Q: The target is a bacterial PqqD family protein, with this sequence: MNEPISLASRIAIREDVLSRDLDGELVLLDLRTGVYCSLDPLGTRIWTLTQEGRPLADVVRLVVEEYEITPERFSADLLSFVSSMREKGLVQVDPAPPR

The starting binder is an antibody Fv, numbered sequentially along each chain: VH: DVQLQESGPSLVKPSQTLSLTCSVTGDTDSMDLWSWIRKFPGNRLEYMGYVLYSGGAAYNPSLKSRISITRDTSKNQYYLDLNSVTTEDTATYYCANLQDDYWGQGTLVTVSA VL: DIVLTQSPATLSVTPGNSVSLSCRASQSVGRTLHWYQQKSHESPRLLIKAASTRFSGIPSRFSGSGSGTDFTLSINSVETEDFGMYFCQQMSLTHATFGGGTKLEIK

Predicted starting complex, target first:
Amino acid sequence: MNEPISLASRIAIREDVLSRDLDGELVLLDLRTGVYCSLDPLGTRIWTLTQEGRPLADVVRLVVEEYEITPERFSADLLSFVSSMREKGLVQVDPAPPR
Amino acid sequence: DVQLQESGPSLVKPSQTLSLTCSVTGDTDSMDLWSWIRKFPGNRLEYMGYVLYSGGAAYNPSLKSRISITRDTSKNQYYLDLNSVTTEDTATYYCANLQDDYWGQGTLVTVSA
Amino acid sequence: DIVLTQSPATLSVTPGNSVSLSCRASQSVGRTLHWYQQKSHESPRLLIKAASTRFSGIPSRFSGSGSGTDFTLSINSVETEDFGMYFCQQMSLTHATFGGGTKLEIK
Repeated sequence: MNEPISLASRIAIREDVLSRDLDGELVLLDLRTGVYCSLDPLGTRIWTLTQEGRPLADVVRLVVEEYEITPERFSADLLSFVSSMREKGLVQVDPAPPR
Repeated sequence: DVQLQESGPSLVKPSQTLSLTCSVTGDTDSMDLWSWIRKFPGNRLEYMGYVLYSGGAAYNPSLKSRISITRDTSKNQYYLDLNSVTTEDTATYYCANLQDDYWGQGTLVTVSA
Repeated sequence: DIVLTQSPATLSVTPGNSVSLSCRASQSVGRTLHWYQQKSHESPRLLIKAASTRFSGIPSRFSGSGSGTDFTLSINSVETEDFGMYFCQQMSLTHATFGGGTKLEIK
């Protein structure tokens, strides 16, 4: 059973996932499964920010500073995005680190 | 379910631009890539390129100087333009979502004077 | 570019017998090698995704194996509806390529 995703969660990108930048947007390909998809500019920024292993709350803070979007709206979009990427098998979701 | 249908002219003269439309119905994923593929006489398949929901595109290097793949998301339509055609461009043209194996029925385009 | 070379070009088989079709890539594609079937006057149909994963609805007599550069599609106990063209296909981040195809025909 998949654990719920929260803003305290961290995500890890699977090792065999390749990406290509196409005019500021990413196309992703998982060499193991053949799954591919594209990310719009916001999804691309989220993807880039999560490669460094930061909690999703930090992603919210950074994106809200760069884009005209409320933290509440973006948090919902971010959690939906991460859920979709996990369902596609492109990321793993780690629980929050111990305090 | 997703359905794709190609439409456009069946006959194009040499040196003209071949223009085709792919009409897509059903629930689609904005993360999907939408491809054009053609089948030549003799049953050889050639991948032509793809376009993203956002409008970015990538093309077969052999066609890169003559091809454009675009989209109109409000109509859920995807377009192929192939410039400066010759008789060697005679083929059946397909649009497809390869990830989920959705294909149009194909449309035969003959390039002839 | 990645060239996919399929062999044999034509394979004649009596229904009920088993066959193997080969696809070789000019450089490693990992597991991103897919197999399609195309019958006359039909659109291509995905059989095997990512070297070995049977696509939804594909009979179990179809199987795939391989990784890197050498890939095989196996059809166990060929049925009359299996005759037609078979293509391997790879998808890279820039574009895709198809192999030249293998025609499976009745012996």

Where does it sit?

A: On a strand-rich face of the target, running from L18 to L39 and taking in the loop from L31 to T33. A neighboring helix supplies F81, M85 and K88. Every structure and outcome here comes from computation, with no assay behind it. The starting design serves as the current lead.

Q: Heavy-chain S54 hydrogen-bonds to target E25, and light-chain R31 to the backbone of target L31 and R32. What's heavy-chain S54Q/light-chain R31E likely to do to binding?

A: Likely nothing, so the lead stays. The glutamine rests against target E25 and D40, and heavy-chain L52 reaches E25, while the glutamate only grazes the loop. New packing may offset the lost hydrogen bonds.

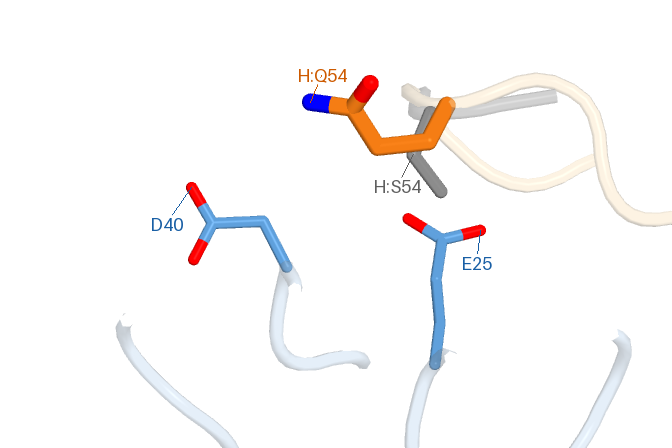
Heavy-chain S54Q beside target E25 and D40, with the old side chain gray, the new one orange and target residues blue. Only one of the repeated predictions is pictured each time, with dashes for its possible hydrogen bonds; the text goes by what most predictions agree on, which may be fewer bonds.

Q: Heavy-chain M31 packs against target C37, S38, F81, M85 and K88, and its backbone hydrogen-bonds to S38. Does M31L match the current lead?

A: No, it is predicted to fall far short, and no reliable complex emerges. Leucine is also hydrophobic, but it is branched and shorter. The space between strand and helix probably needs methionine's flexible reach.

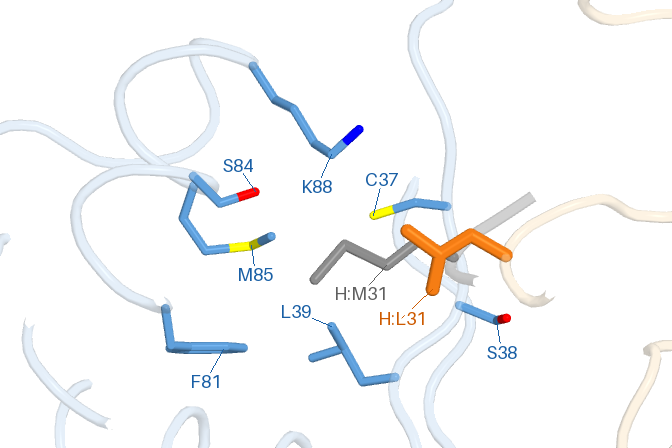
Heavy-chain M31L with target residues including S38, F81, M85 and K88.

Q: Heavy-chain D32 only brushes target S38. Will D32H let the binder engage more strongly?

A: No, far less strongly in the prediction, which leaves the binder's placement uncertain. So light a contact doesn't explain that. A ring may crowd this stretch of CDR-H1.

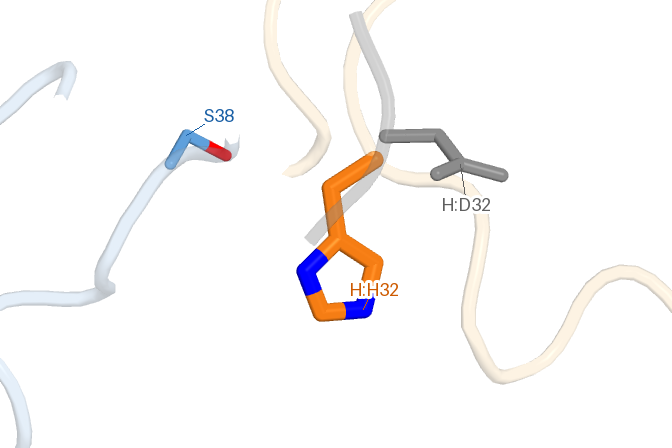
Heavy-chain D32H near target S38, overlaid on the earlier pose.

Q: Heavy-chain S54 bonds to target E25, and light-chain M91 lies against target Y36. Does heavy-chain S54R/light-chain M91K reduce the binder's hold?

A: Yes, the predicted hold is reduced. The arginine forms salt bridges with target E25 and D40, and the lysine still meets Y36. But heavy-chain Q99 loses its packing and backbone hydrogen bond to Y36, and heavy-chain M31 leaves target C37. A charge beside Y36 may unsettle the center, though neither edit is isolated.

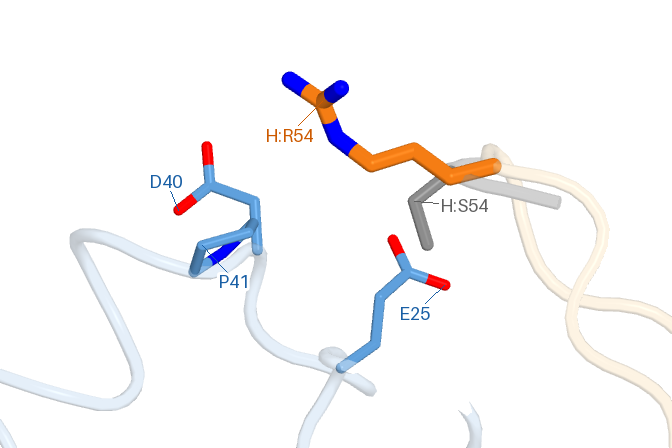
Heavy-chain S54R with target E25, D40 and P41.

Q: Heavy-chain L33 sits on target Y36 and C37. What's L33V likely to do?

A: Likely diminish binding. Valine touches the same residues, but light-chain T32 loses target L29. The smaller side chain probably fills the space less well.

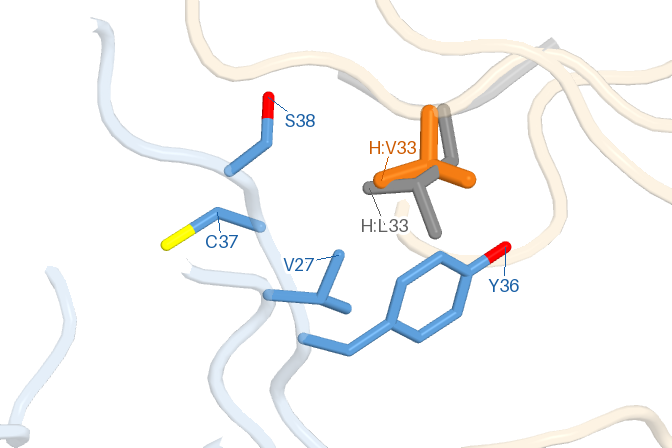
Heavy-chain L33V with target V27, Y36, C37 and S38.

Q: Heavy-chain D29 has a salt bridge to target K88, and light-chain S92 skims target L29. I need something at least as good as the current lead. Does heavy-chain D29N/light-chain S92D clear that bar?

A: No, it is predicted to fall short. The new aspartate's backbone hydrogen-bonds to target Y36, but the neutral asparagine hardly reaches K88. The lost charge pair is a plausible cause, though an acid near hydrophobic target L29 could also cost something.

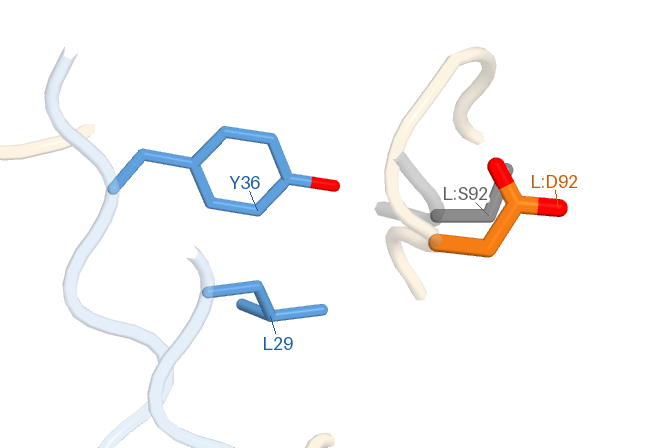
Light-chain S92D with target L29 and Y36.

Q: Heavy-chain D32 brushes target S38, and heavy-chain L33 covers target Y36 and C37. Will D32S/L33F engage more strongly?

A: No, about as strongly by prediction, and the lead is unchanged. The serine hydrogen-bonds to target S38, and the phenylalanine extends to V27 and S38. Meanwhile heavy-chain D29 loses its salt bridge, and heavy-chain M31 loses its C37 contact and backbone pairing with S38. Gains and losses seem to cancel.

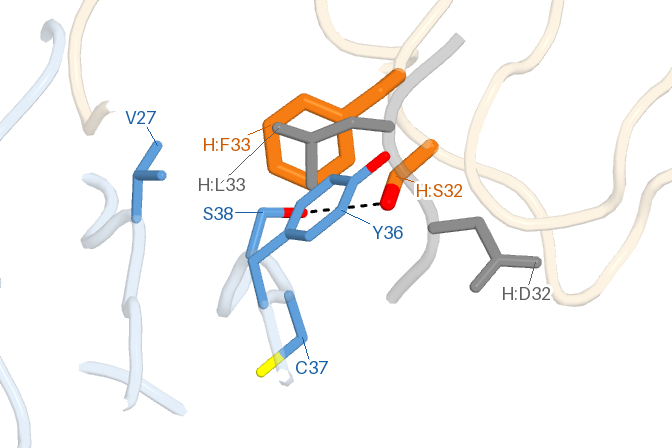
Heavy-chain D32S/L33F with target V27, Y36, C37 and S38.

Q: Heavy-chain A58 makes only glancing contact with target L22. Does A58G loosen the hold?

A: Yes, the modelled hold is weaker. Glycine keeps no stable target contact, and light-chain L93 loses target L28. The contacts explain little, but glycine may make this part of CDR-H2 too flexible.

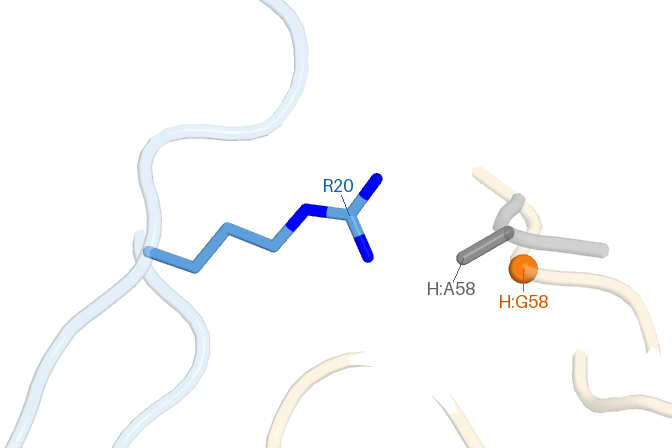
Heavy-chain A58G with target R20.

Q: Light-chain A50 rests against target T33. What's A50F likely to do to binding?

A: Likely diminish it greatly, and the prediction settles on no dependable arrangement. Alanine already reaches the target loop, so there is probably no room for an aromatic ring.

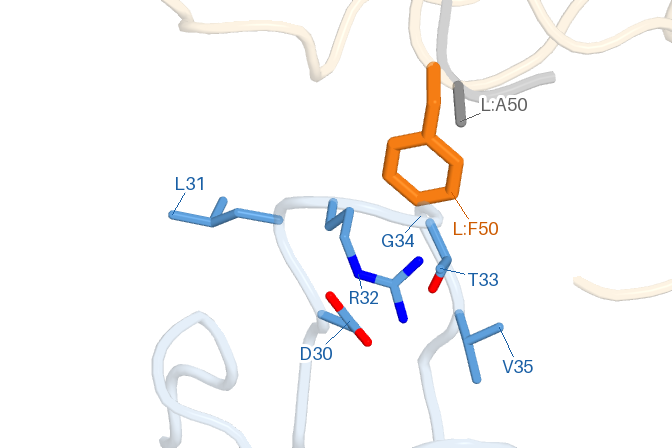
Light-chain A50F beside target D30 through V35, overlaid on the earlier pose.

Q: Heavy-chain A57 and A58 both graze target L22. Does A57G/A58F measure up to the current lead?

A: Yes, it is predicted to match it, without replacing it. Neither new residue holds a lasting target contact, so the ring apparently finds room but nothing to grip.

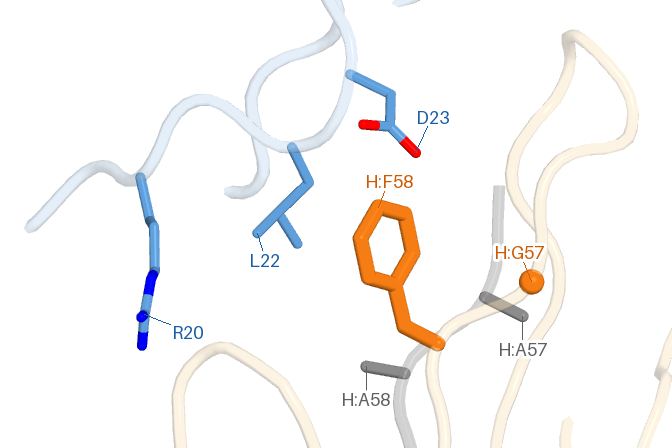
Heavy-chain A57G/A58F with target R20, L22 and D23.

Q: Heavy-chain L52 packs against target L22, V27 and S38. Will L52H engage the target more strongly?

A: No, the predicted engagement is far weaker, with no trustworthy pose. Target L22 and V27 form a nonpolar patch that probably suits leucine much better than a polar side chain.

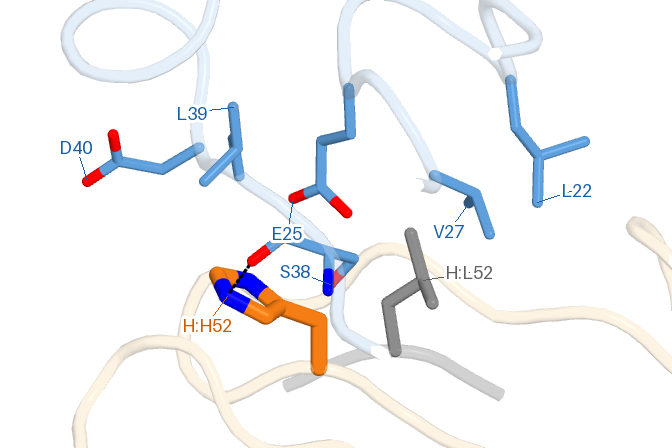
Heavy-chain L52H with target residues including L22, E25, V27 and S38.

Q: Light-chain V29 scarcely reaches target L31. Does V29W reduce the hold?

A: No, the predicted hold becomes firmer, and this variant becomes the current lead. Tryptophan spreads across target L18, L29 and L31. Covering those leucines probably outweighs heavy-chain M31's loss of contact with target C37.

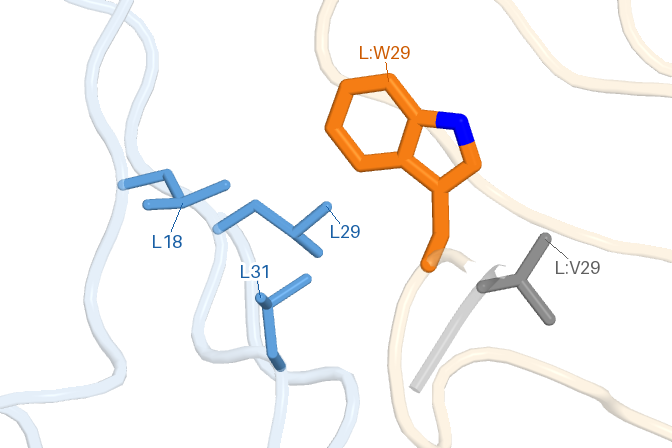
Light-chain V29W with target L18, L29 and L31.

Q: Heavy-chain S54 bonds to target E25, and heavy-chain G56 just skims target L22. What's S54H/G56F likely to do?

A: Likely diminish binding. The histidine lies against target E25 and D40, while the phenylalanine packs on L22 and D23 and its backbone bonds to E25. Despite the added contact, bulky rings may be poor partners for this acidic edge.

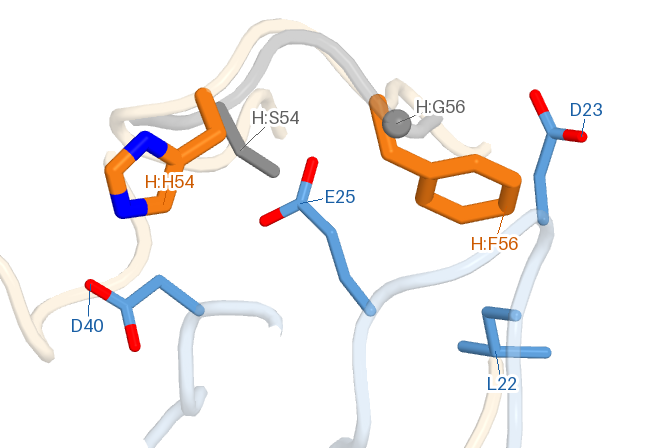
Heavy-chain S54H/G56F with target L22, D23, E25 and D40.

Q: Heavy-chain A57 lightly touches target L22. Is A57Y at least as good as the current lead?

A: No, it is predicted to fall far short, with no convincing complex. The contacts don't show why. Since glycine was tolerated here alongside heavy-chain A58F, the position may only accommodate small residues.

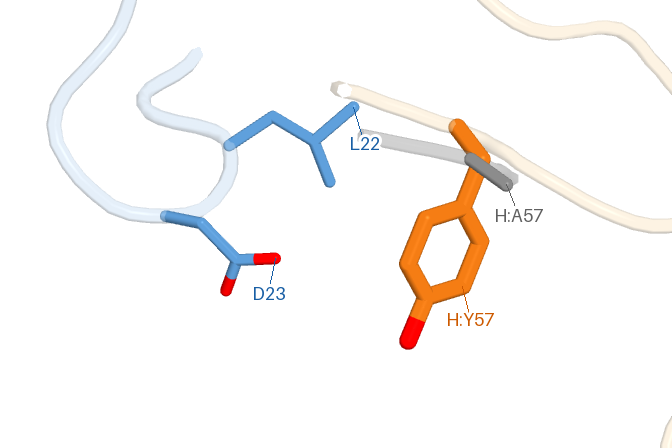
Heavy-chain A57Y near target L22 and D23, overlaid on the earlier pose.

Q: The lead still has heavy-chain S54 bonded to target E25 and heavy-chain G56 skimming target L22. Will S54G/G56S engage more strongly?

A: Yes, more strongly in the prediction, and it becomes the current lead, keeping light-chain V29W. The glycine's backbone hydrogen-bonds to target E25. The serine bonds to E25 through both backbone and side chain, and packs on L22 while bonding to its backbone. Heavy-chain Y50 and L52 also gain contact with L22 and E25, respectively. Small residues probably let the loop close around the carboxylate, though the credit belongs to the pair.

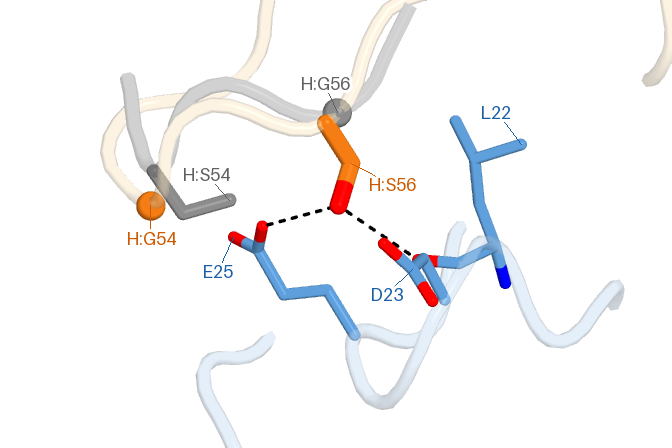
Heavy-chain S54G/G56S with target L22, D23 and E25.

Q: Heavy-chain L52 now meets target L22, E25, V27 and S38, while heavy-chain L98 grazes target Y36. Does L52D/L98M weaken the hold?

A: Yes, the predicted hold is greatly reduced, and no pose is reliable. Aspartate would put a charge on a nonpolar patch, next to the like-charged target E25. That fits the L52H result, although L98M may contribute.

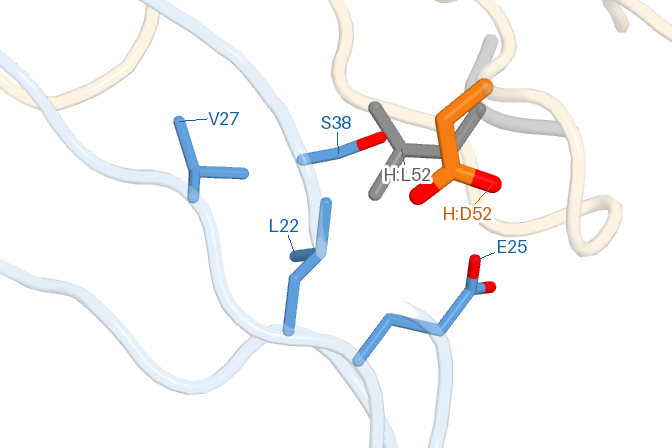
Heavy-chain L52D with target L22, E25, V27 and S38, overlaid on the earlier pose.

Q: Heavy-chain L33 now lies on target Y36, C37 and S38. What's L33I likely to do?

A: Likely nothing, so leucine stays. Isoleucine keeps the same contacts. Together with the valine and phenylalanine variants, this suggests that enough hydrophobic bulk matters more than exact shape.

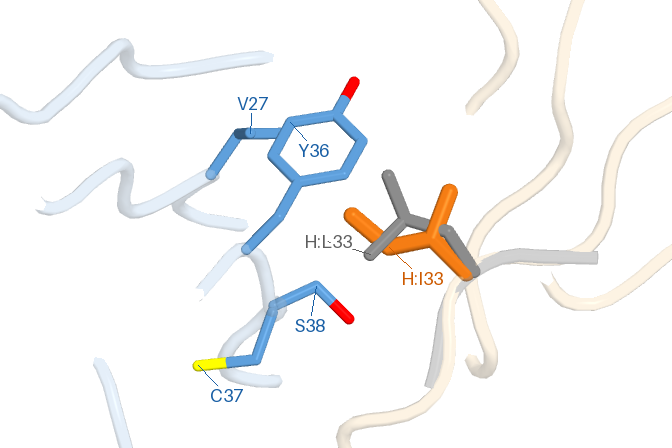
Heavy-chain L33I with target V27, Y36, C37 and S38.

Q: Heavy-chain Q99 packs on target V35 and Y36 and hydrogen-bonds to Y36 through both backbone and side chain. Light-chain T32 touches target L29 and L31. Does heavy-chain Q99N/light-chain T32V keep up with the current lead?

A: Yes, it is predicted to match it, and the lead stands. Asparagine keeps the packing and the side-chain bond, but its backbone bond goes. Valine trades target L29 for G34. Light-chain S92 and L93 gain contacts, while heavy-chain M31 and light-chain R31 lose some, probably an even exchange.

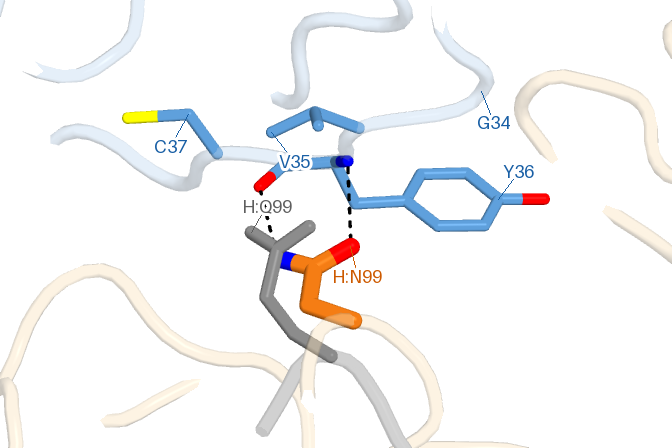
Heavy-chain Q99N with target G34, V35, Y36 and C37.

Q: Which design comes out best overall?

A: The one carrying heavy-chain S54G/G56S and light-chain V29W. It is predicted to bind far better than the start, with moderate confidence in its interface. Its sequence is: VH: DVQLQESGPSLVKPSQTLSLTCSVTGDTDSMDLWSWIRKFPGNRLEYMGYVLYGGSAAYNPSLKSRISITRDTSKNQYYLDLNSVTTEDTATYYCANLQDDYWGQGTLVTVSA VL: DIVLTQSPATLSVTPGNSVSLSCRASQSWGRTLHWYQQKSHESPRLLIKAASTRFSGIPSRFSGSGSGTDFTLSINSVETEDFGMYFCQQMSLTHATFGGGTKLEIK

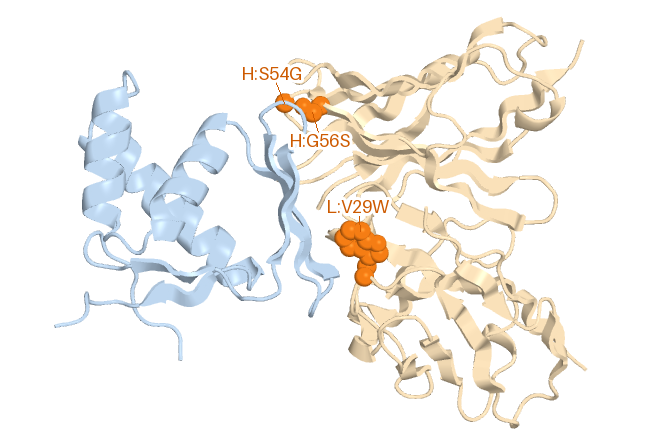
The final complex, with the target pale blue, the binder pale orange and side chains that differ from the start as orange spheres.

Q: What does this target want from a binder?

A: The predictions favor well-fitted hydrophobic side chains: methionine at heavy-chain 31 against target F81 and M85, leucine at heavy-chain 52 over L22 and V27, leucine or isoleucine at heavy-chain 33 on Y36, and tryptophan at light-chain 29 over L18 and L31. Light-chain L93 also spans the strands, though it was never varied.

For polar contacts, they favor glycine and serine at heavy-chain 54 and 56 around target E25, an amide at heavy-chain 99 for the Y36 backbone, and possibly an acid at heavy-chain 29 facing K88.

They disfavor polar replacements at heavy-chain 52, valine at heavy-chain 33, glycine at heavy-chain 58, and rings at heavy-chain 32, heavy-chain 57 or light-chain 50. Extra bulk is favored only where the target offers open hydrophobic surface to cover.